Mutations in a 63-residue minibinder against a putative restriction endonuclease domain

The target was a putative restriction endonuclease domain-containing protein from Oscillatoriophycideae, and the chain we used may be only one domain of it.

Target sequence: MIGTTESVSLDRYRQTEQVCESRHEYHDGEVWEMPGASLNHNTIVVNLIARLKSCQTPPPLRLFSSDMRLWIPDYRRGLYPDIMVVLGDVLLNGDRDDEILNPSLIIEVLSPSTATFDRGDKFLFYRSIPQFQDYLLISQSDYRLEHYHRTSASQWLFEDYLSRNCEILLPSLGITLNGEDIYADVQIST

The site was a mixed surface. Target helices supplied G120, D121, F123, L124 and R127, while target strands supplied R77, Y148, Q155, W156, L157, F158 and D160, with S154 in a loop nearby. A binder therefore met greasy and aromatic patches, open strand backbone and a few charges. The starting minibinder answered mostly with its own strands 3 and 4.

Starting binder: MEEIIYKGYKFLEYYKTDKQFLLLLEDEEGKKYVFDLTAPVEVYELTATPDENGDAIVTRVKK

Structure prediction before any mutation:
């Protein structure tokens, strides 16, 4: 574009994203490249997927890794959370098969450069999802986990855990995660 | 400083940006809660952001 910087349309983003070798988030006209994952990040995600896949819930849950795009219509955001869980039927965006709308649980594995409130914008976007009930934030640099559970439209119970010796109840799923399982084979540097 | 009480909870801190307003609160048992005031509280402020025609966007503070 001569002499101007233009926002990227959704159609252009989606077309480009289909052929790119790396993933990009969409932020209402801006496109942000996602960084690669560390060994600790990947280990935690694998542990969580294994634990969650072994669960039997009514209704059955569907798990998605960071290769599945979440579309957030209210904020015009296309994101790739580390783990998304849908209870029951997956809702797709229109006729697409590559954007889901309705996670009940989102899990993010944090880098050391992020603080709880610095991730506030993602929490803002996720709170607009009607089915979103549980948000779990997991540090890869220390044994810290943070859990937000929706108790009403505008109220969330917040719990933090400062050791791997913990049990985290996820009320949306009716299951409990064990911190020792989450951090299995994870090495934390001093 | 005196403790601030909000709806029977001890106020711990707030997180406020141009897009959201959250309070961190604590009950008598030490359980923590986040209250999202973004939806029930519309905060307006006066902003003068010119577009190509010089139009201004007006933001008002609600009570």
């Amino acid at each position: 574009m001569i002499g101007t910087t233009e926002s990227v349309s959704l159609d252009r983003y989606r077309q480009t994203e289909q052929v790119c070798e790396s993933r990009h988030e969409y932020h209402d006209g801006e496109v942000w490249e996602m960084p690669g994952a560390s060994l600790n990040h990947n280990t935690i995600v694998v542990n969580l997927i294994a634990r969650l896949k072994s669960c039997q819930t009514p209704p059955p849950l569907r798990l998605f890794s960071s290769d599945m795009r979440l579309w957030i219509p209210d904020y015009r955001r296309g994101l790739y959370p580390d783990i998304m869980v849908v209870l029951g039927d997956v809702l797709l965006n229109g006729d697409r098969d590559d954007e889901i709308l309705n996670p009940s649980l989102i899990i993010e594995v944090l880098s050391p450069s992020t603080a709880t409130f610095d991730r506030g914008d993602k929490f803002l976007f996720y709170r607009s999802i009607p089915q979103f009930q549980d948000y779990l934030l997991i540090s890869q640099s220390d044994y810290r986990l943070e859990h937000y559970h929706r108790t009403s439209a505008s109220q969330w119970l917040f719990e933090d855990y400062l050791s791997r010796n913990c049990e985290i109840l996820l009320p949306s799923l009716g299951i409990t995660l064990n911190g020792e399982d989450i951090y299995a084979d994870v090495q934390i540097s001093t | 400083m005196e403790e601030i009480i909000y709806k029977g909870y001890k106020f711990l801190e707030y997180y406020k940006t141009d897009k959201q307003f959250l309070l961190l609160l604590e009950d008598e048992e030490g359980k923590k809660y986040v209250f999202d005031l973004t939806a029930p509280v519309e905060v307006y402020e006066l902003t003068a952001t010119p577009d190509e025609n010089g139009d201004a966007i007006v933001t008002r503070v609600k009570k």

Nothing here was measured in a laboratory: the structures and the binding effects alike are computational predictions. Each mutant was built on the baseline, meaning the best design so far, and its mutations were carried forward only if it was predicted to be better.

1. The first mutant was E45S, in strand 5 of the binder. E45 had no steady contact with the target, so a charged side chain was exchanged for a small polar one away from the interface. Computationally, the binder carrying E45S bound comparably to the baseline, which stayed as it was. S45 made no steady contact either. The modelled pose shifted somewhat, and the contacts don't say why.

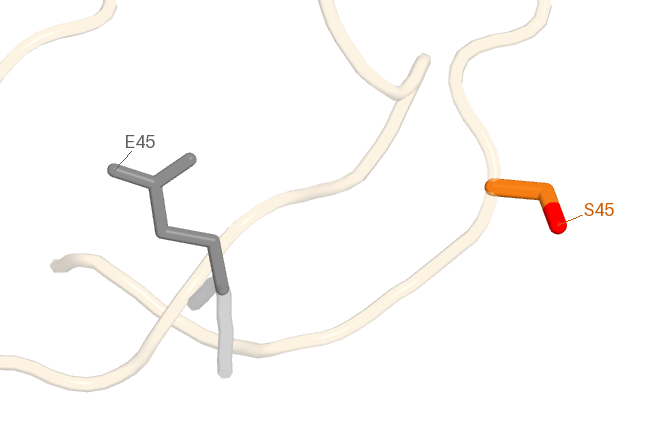
E45S, with the old binder laid onto the new pose, the old side chain gray, the new one orange and the target blue; no target residue is close enough to be drawn. Dashes in these pictures mark polar contacts in a single prediction; the text counts only contacts that most of the models share.

2. Next came K32Y, in strand 4. The backbone of K32 paired with the backbone of the target's F158, and its side chain lay against the same residue. K32Y was expected to lower affinity for the target, so K32 stayed. The model gave no dependable placement for Y32, and so no contacts to read. Tyrosine brings an aromatic ring but gives up lysine's positive charge, which may be what was missed.

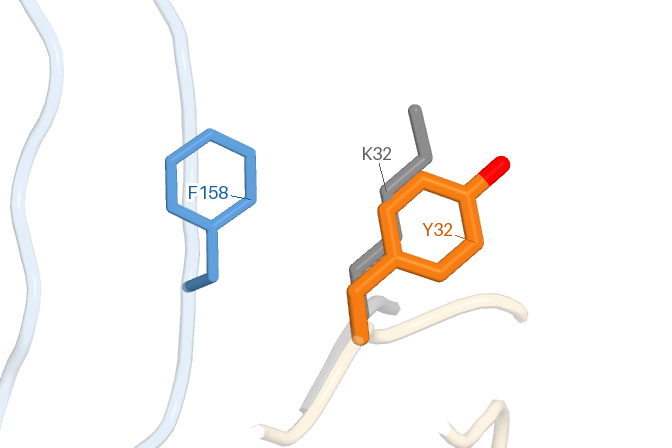
K32Y beside the target's F158.

3. The third mutant joined two neighbors in strand 4, Y33Q and V34L. Y33 had rested on the target's L157. V34 had touched Y148, and its backbone paired with that of W156. A note on Y33Q with V34L: the pair was predicted to weaken affinity for the target, and neither was kept. The new side chains could not be placed reliably. With both changed at once, the loss can't be assigned to either.

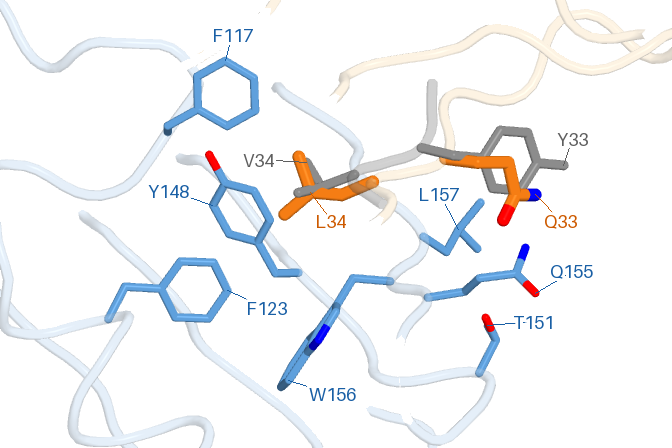
Y33Q and V34L, with target residues including Y148, Q155, W156 and L157.

4. K32S returned to the lysine over F158, this time with a small polar side chain. Applied to this binder, K32S was predicted to yield a looser binder of the target, and the baseline held. Again no trustworthy pose emerged. Serine is short and uncharged, so it probably could not replace lysine's reach or its charge.

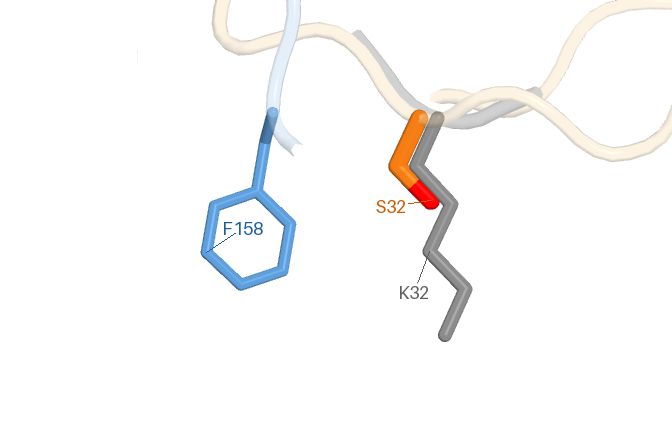
K32S beside the target's F158.

5. K32F put a purely greasy ring at the same place, facing the aromatic F158. Under K32F, the interface with the target was predicted to become weaker, and K32 was retained. The model did not settle on a position for F32. An aromatic partner for F158 looks reasonable on paper, but this ring, like that of Y32, came without the positive charge.

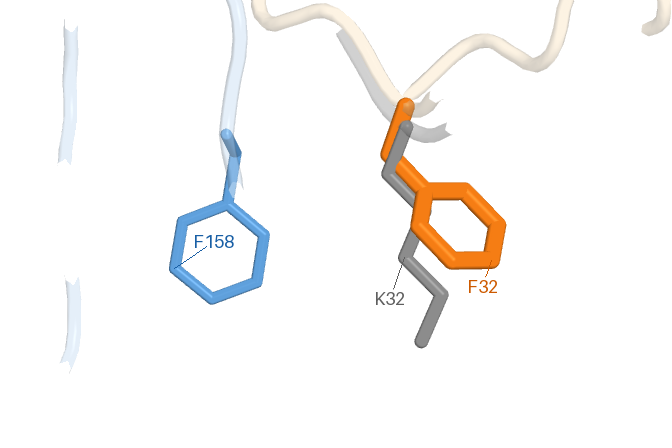
K32F beside the target's F158.

6. Y33F removed only the hydroxyl from Y33, the strand 4 residue resting on the target's L157. There was reason to expect that Y33F would make binding to the target neither stronger nor weaker, and the baseline did not change. F33 still covered L157 and also touched Q155. The likely reading is that the tyrosine hydroxyl contributed little here.

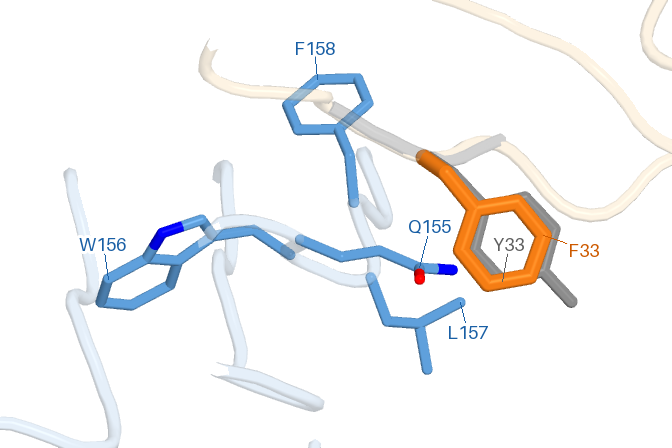
Y33F, with the target's Q155, W156, L157 and F158.

7. Q20L moved to strand 3. Q20 was a busy residue: its side chain hydrogen-bonded to the backbone of G120 and to R127, and it also lay against L124. Computationally, the binder carrying Q20L bound unfavorably compared with the baseline, so Q20 stayed. No firm pose was found for L20. Leucine can cover a greasy neighbor but can't form side-chain hydrogen bonds, which probably cost it those two partners.

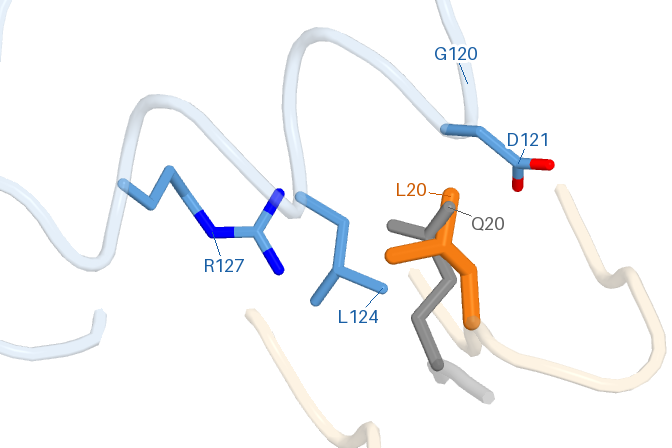
Q20L, with the target's G120, D121, L124 and R127.

8. K32Q tried a polar, uncharged side chain in place of the lysine that met F158. K32Q was expected to lower affinity for the target and was not carried forward. Q32 had no reliable placement. Since glutamine is polar and fairly long, polarity alone was probably not enough, which again points toward the charge.

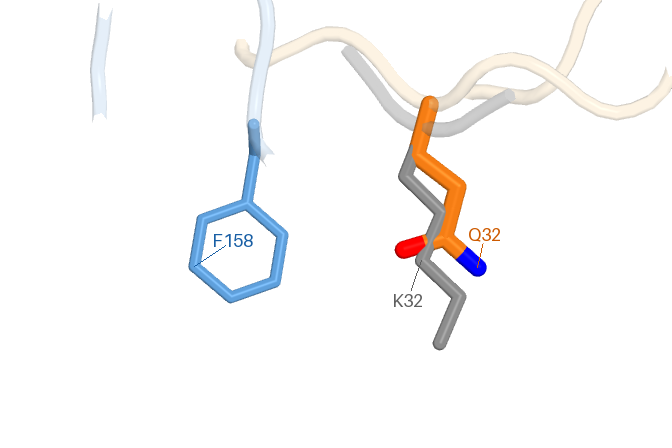
K32Q beside the target's F158.

9. This mutant paired L22Q in strand 3 with K31M in strand 4. L22 had covered the target's F123 and R127, and K31 had lain along L157. A note on L22Q with K31M: together they were predicted to weaken affinity for the target, and both were dropped. The model could not fix the new contacts. L22Q put a polar group where F123 had a greasy partner, a plausible cost, but K31M changed too and the two can't be separated.

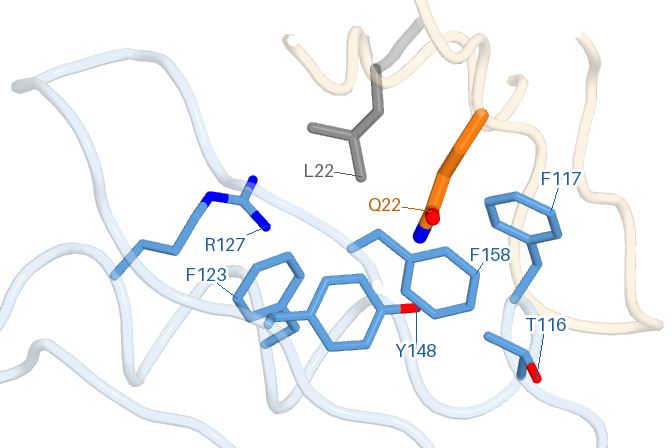
L22Q, the variant laid onto the earlier design's pose, with the target's F123, R127 and F158 among the residues drawn.

10. F35A cut a large aromatic side chain in strand 4 down to a methyl group. F35 had covered the target's Q155. Applied to this binder, F35A was predicted to yield a looser binder of the target, so F35 was kept. The placement of A35 was uncertain. Alanine is probably just too small to cover what phenylalanine had covered.

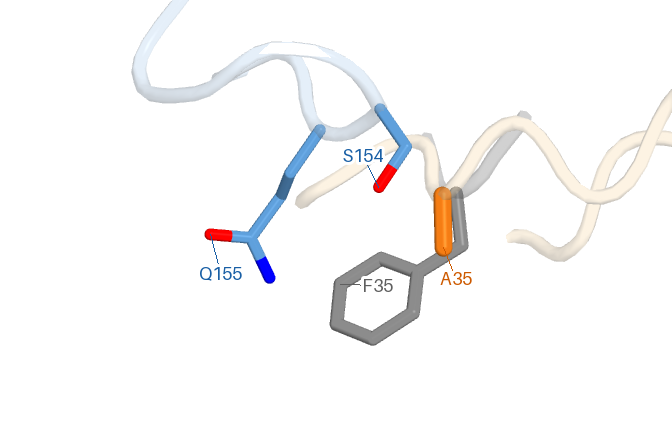
F35A, with the target's S154 and Q155.

11. K32P placed a proline in strand 4, where the backbone of K32 paired with that of F158. Under K32P, the interface with the target was predicted to become weaker, and the lysine remained. No pose could be trusted. Proline suits the middle of a strand poorly, and it also lacks the charge, so it probably lost on both counts.

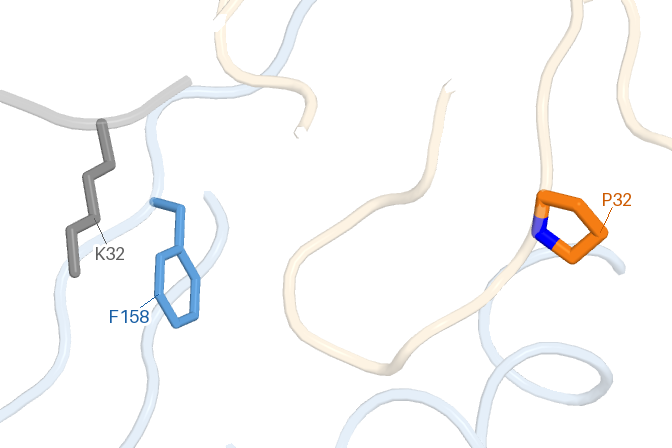
K32P, the variant laid onto the earlier design's pose, beside the target's F158.

12. Here K7P, in a binder loop, came together with V34L. K7 had no steady contact with the target, while V34 touched Y148 and paired backbone to backbone with W156. There was reason to expect that K7P with V34L would make binding to the target stronger, and both mutations entered the baseline. L34 kept the earlier contacts and added F123, while P7 still touched nothing. The pose shifted, and K19 gave up its contact with L124. Leucine's larger greasy surface may have helped, but K7P was never tested apart from it.

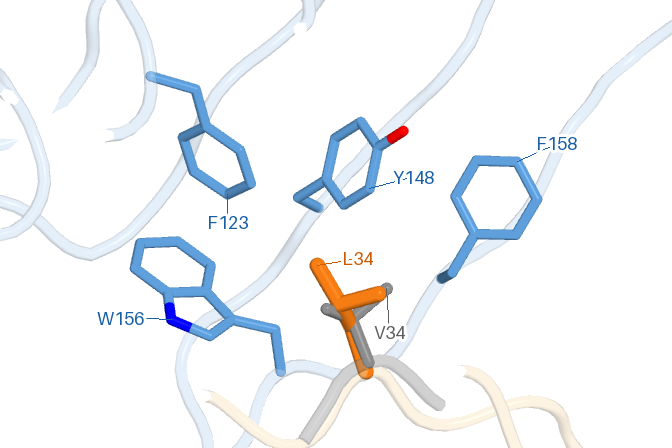
V34L, with the target's F123, Y148, W156 and F158.

13. K32E reversed the charge at the position over F158, now in the new baseline. Computationally, the binder carrying K32E bound far less favorably than the baseline, which was left alone. E32 had no dependable pose. Every neutral replacement had been predicted to be worse, and a negative one fell much further, which fits a site that favors positive charge.

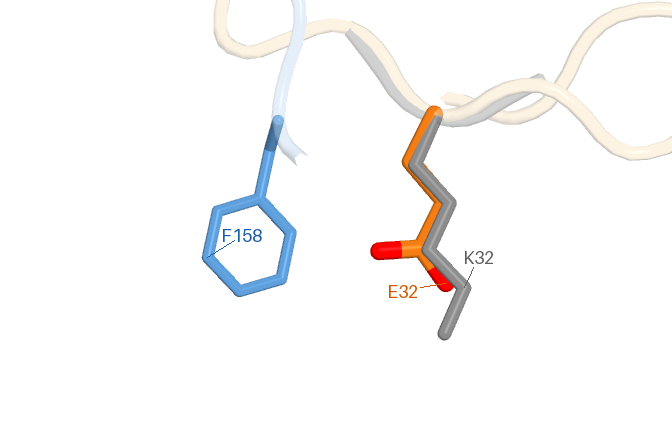
K32E, the variant laid onto the earlier design's pose, beside the target's F158.

14. Q20K was combined with Y33W. Q20 still hydrogen-bonded to the backbone of G120 and to R127 and covered L124, and Y33 now touched both Q155 and L157. Q20K with Y33W was expected to lower affinity for the target by a wide margin, and neither was kept. The new contacts could not be resolved. Lysine would put a positive charge near the positive R127, a likely problem, though the bulkier W33 may share the blame.

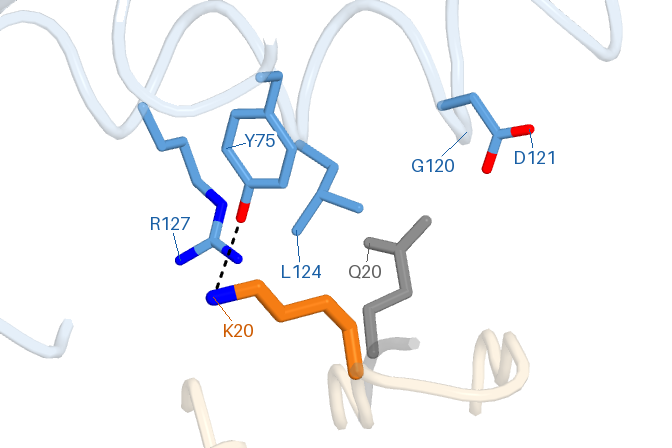
Q20K, with the target's G120, D121, L124 and R127 among the residues drawn.

15. Y33Q now came alone, replacing the ring that lay on Q155 and L157. A note on Y33Q: it was predicted to improve affinity for the target, and it joined the baseline. Q33 hydrogen-bonded to Q155, a sensible match of polar groups. Elsewhere, L22 touched F123, L34 reached W156, and K32 formed a salt bridge with D160. Y33Q and V34L had failed together in the starting binder; the only sequence difference now was P7, which touched no target residue, so the contacts don't explain the reversal.

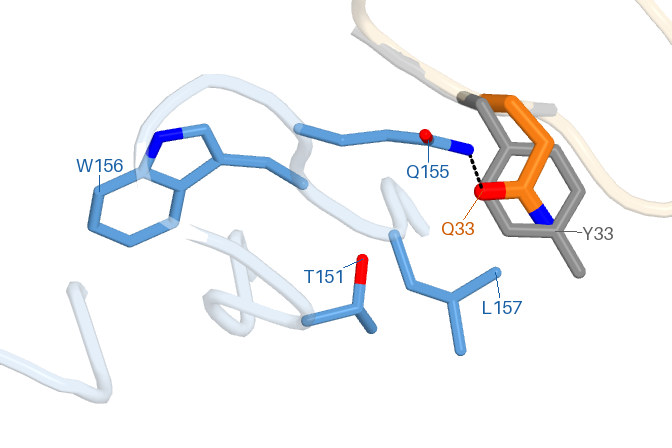
Y33Q, with the target's T151, Q155, W156 and L157.

16. Q20M and L22Q swapped the character of two strand 3 positions, making the polar one greasy and the greasy one polar. Q20 had its hydrogen bonds to G120 and R127, and L22 its cover over F123 and R127. Applied to this binder, Q20M with L22Q was predicted to yield a much looser binder of the target, and both were rejected. This time the contacts were visible: M20 lay on G120, D121 and L124, while Q22 hydrogen-bonded to R127 and to the backbone of R119. But F123 lost both L22 and L34, probably a poor trade.

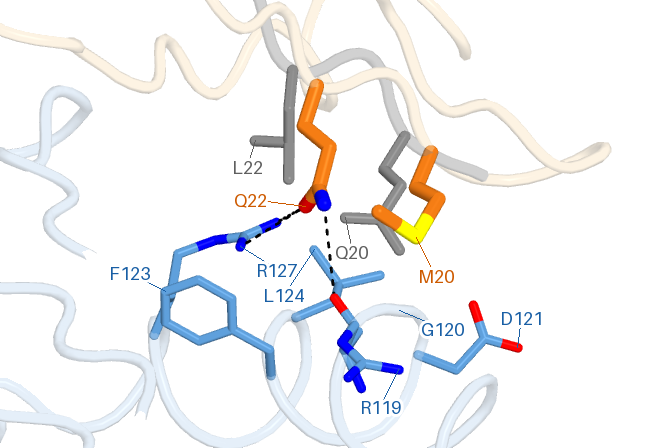
Q20M and L22Q, with the target's R119, G120, F123, L124 and R127 among the residues drawn.

17. P40G was in the binder's helix 1, where P40 had no steady contact with the target. Under P40G, the interface with the target was predicted to become stronger, and G40 was carried forward. G40 touched nothing on the target either, and D36 even lost some of its packing against R127. The contacts offer no explanation; an effect on the binder's own shape is possible but unproven.

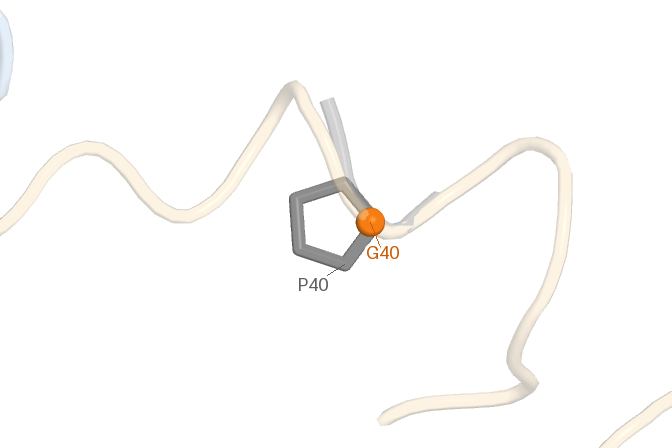
P40G, with no target residue close enough to be drawn.

18. K19I replaced a loop lysine that sat near the target's R77, positive beside positive. There was reason to expect that K19I would make binding to the target neither stronger nor weaker, so K19 stayed. I19 settled against L124. Losing the like charge and gaining a greasy contact might have been expected to help, yet any benefit was probably small.

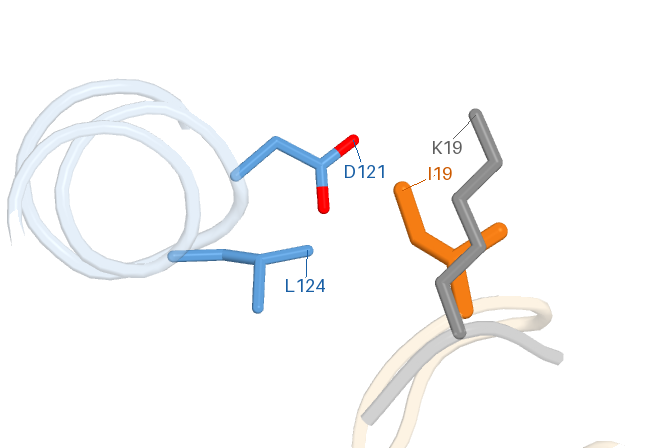
K19I, with the target's D121 and L124.

The best design was therefore the baseline carrying K7P, V34L, Y33Q and P40G. It was predicted to be far better than the starting binder, with a confidently modelled interface.

Final binder: MEEIIYPGYKFLEYYKTDKQFLLLLEDEEGKKQLFDLTAGVEVYELTATPDENGDAIVTRVKK

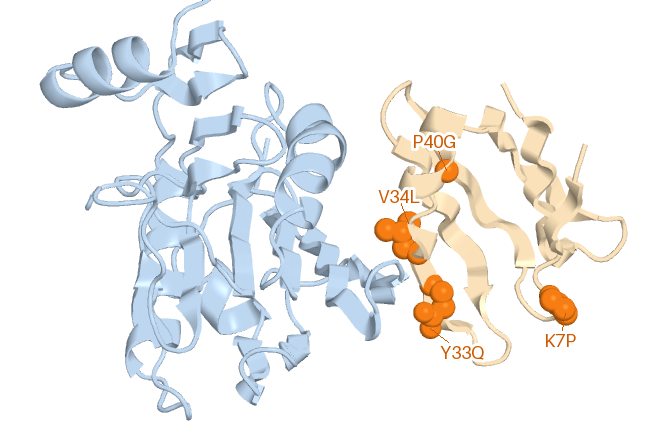
The whole final complex, target pale blue and binder pale orange, with the side chains that differ from the start as orange spheres.

What, then, did this target want from a binder? The predictions favor a lysine at position 32, where six replacements all lost and the negative one lost most; in the final model it meets F158 and the acidic D160. They favor glutamine at 20, able to hydrogen-bond to G120 and R127, and advise against a purely greasy side chain there. Position 22 seems to want a greasy residue over F123, though L22Q was only ever tried in company. Position 34 seems to suit leucine, against F123, Y148 and W156, with the caution that it succeeded alongside K7P and failed beside Y33Q without it. Position 33 tolerated phenylalanine and, in the later baseline, preferred glutamine facing Q155. Position 35 needs more bulk than alanine. D36, in a salt bridge with R127, was never varied, so its value is only inferred. The things to avoid are negative charge facing D160 and polar groups that leave F123 uncovered. And P40G is a reminder that a residue far from the target can still matter to the prediction, for reasons the contacts don't show.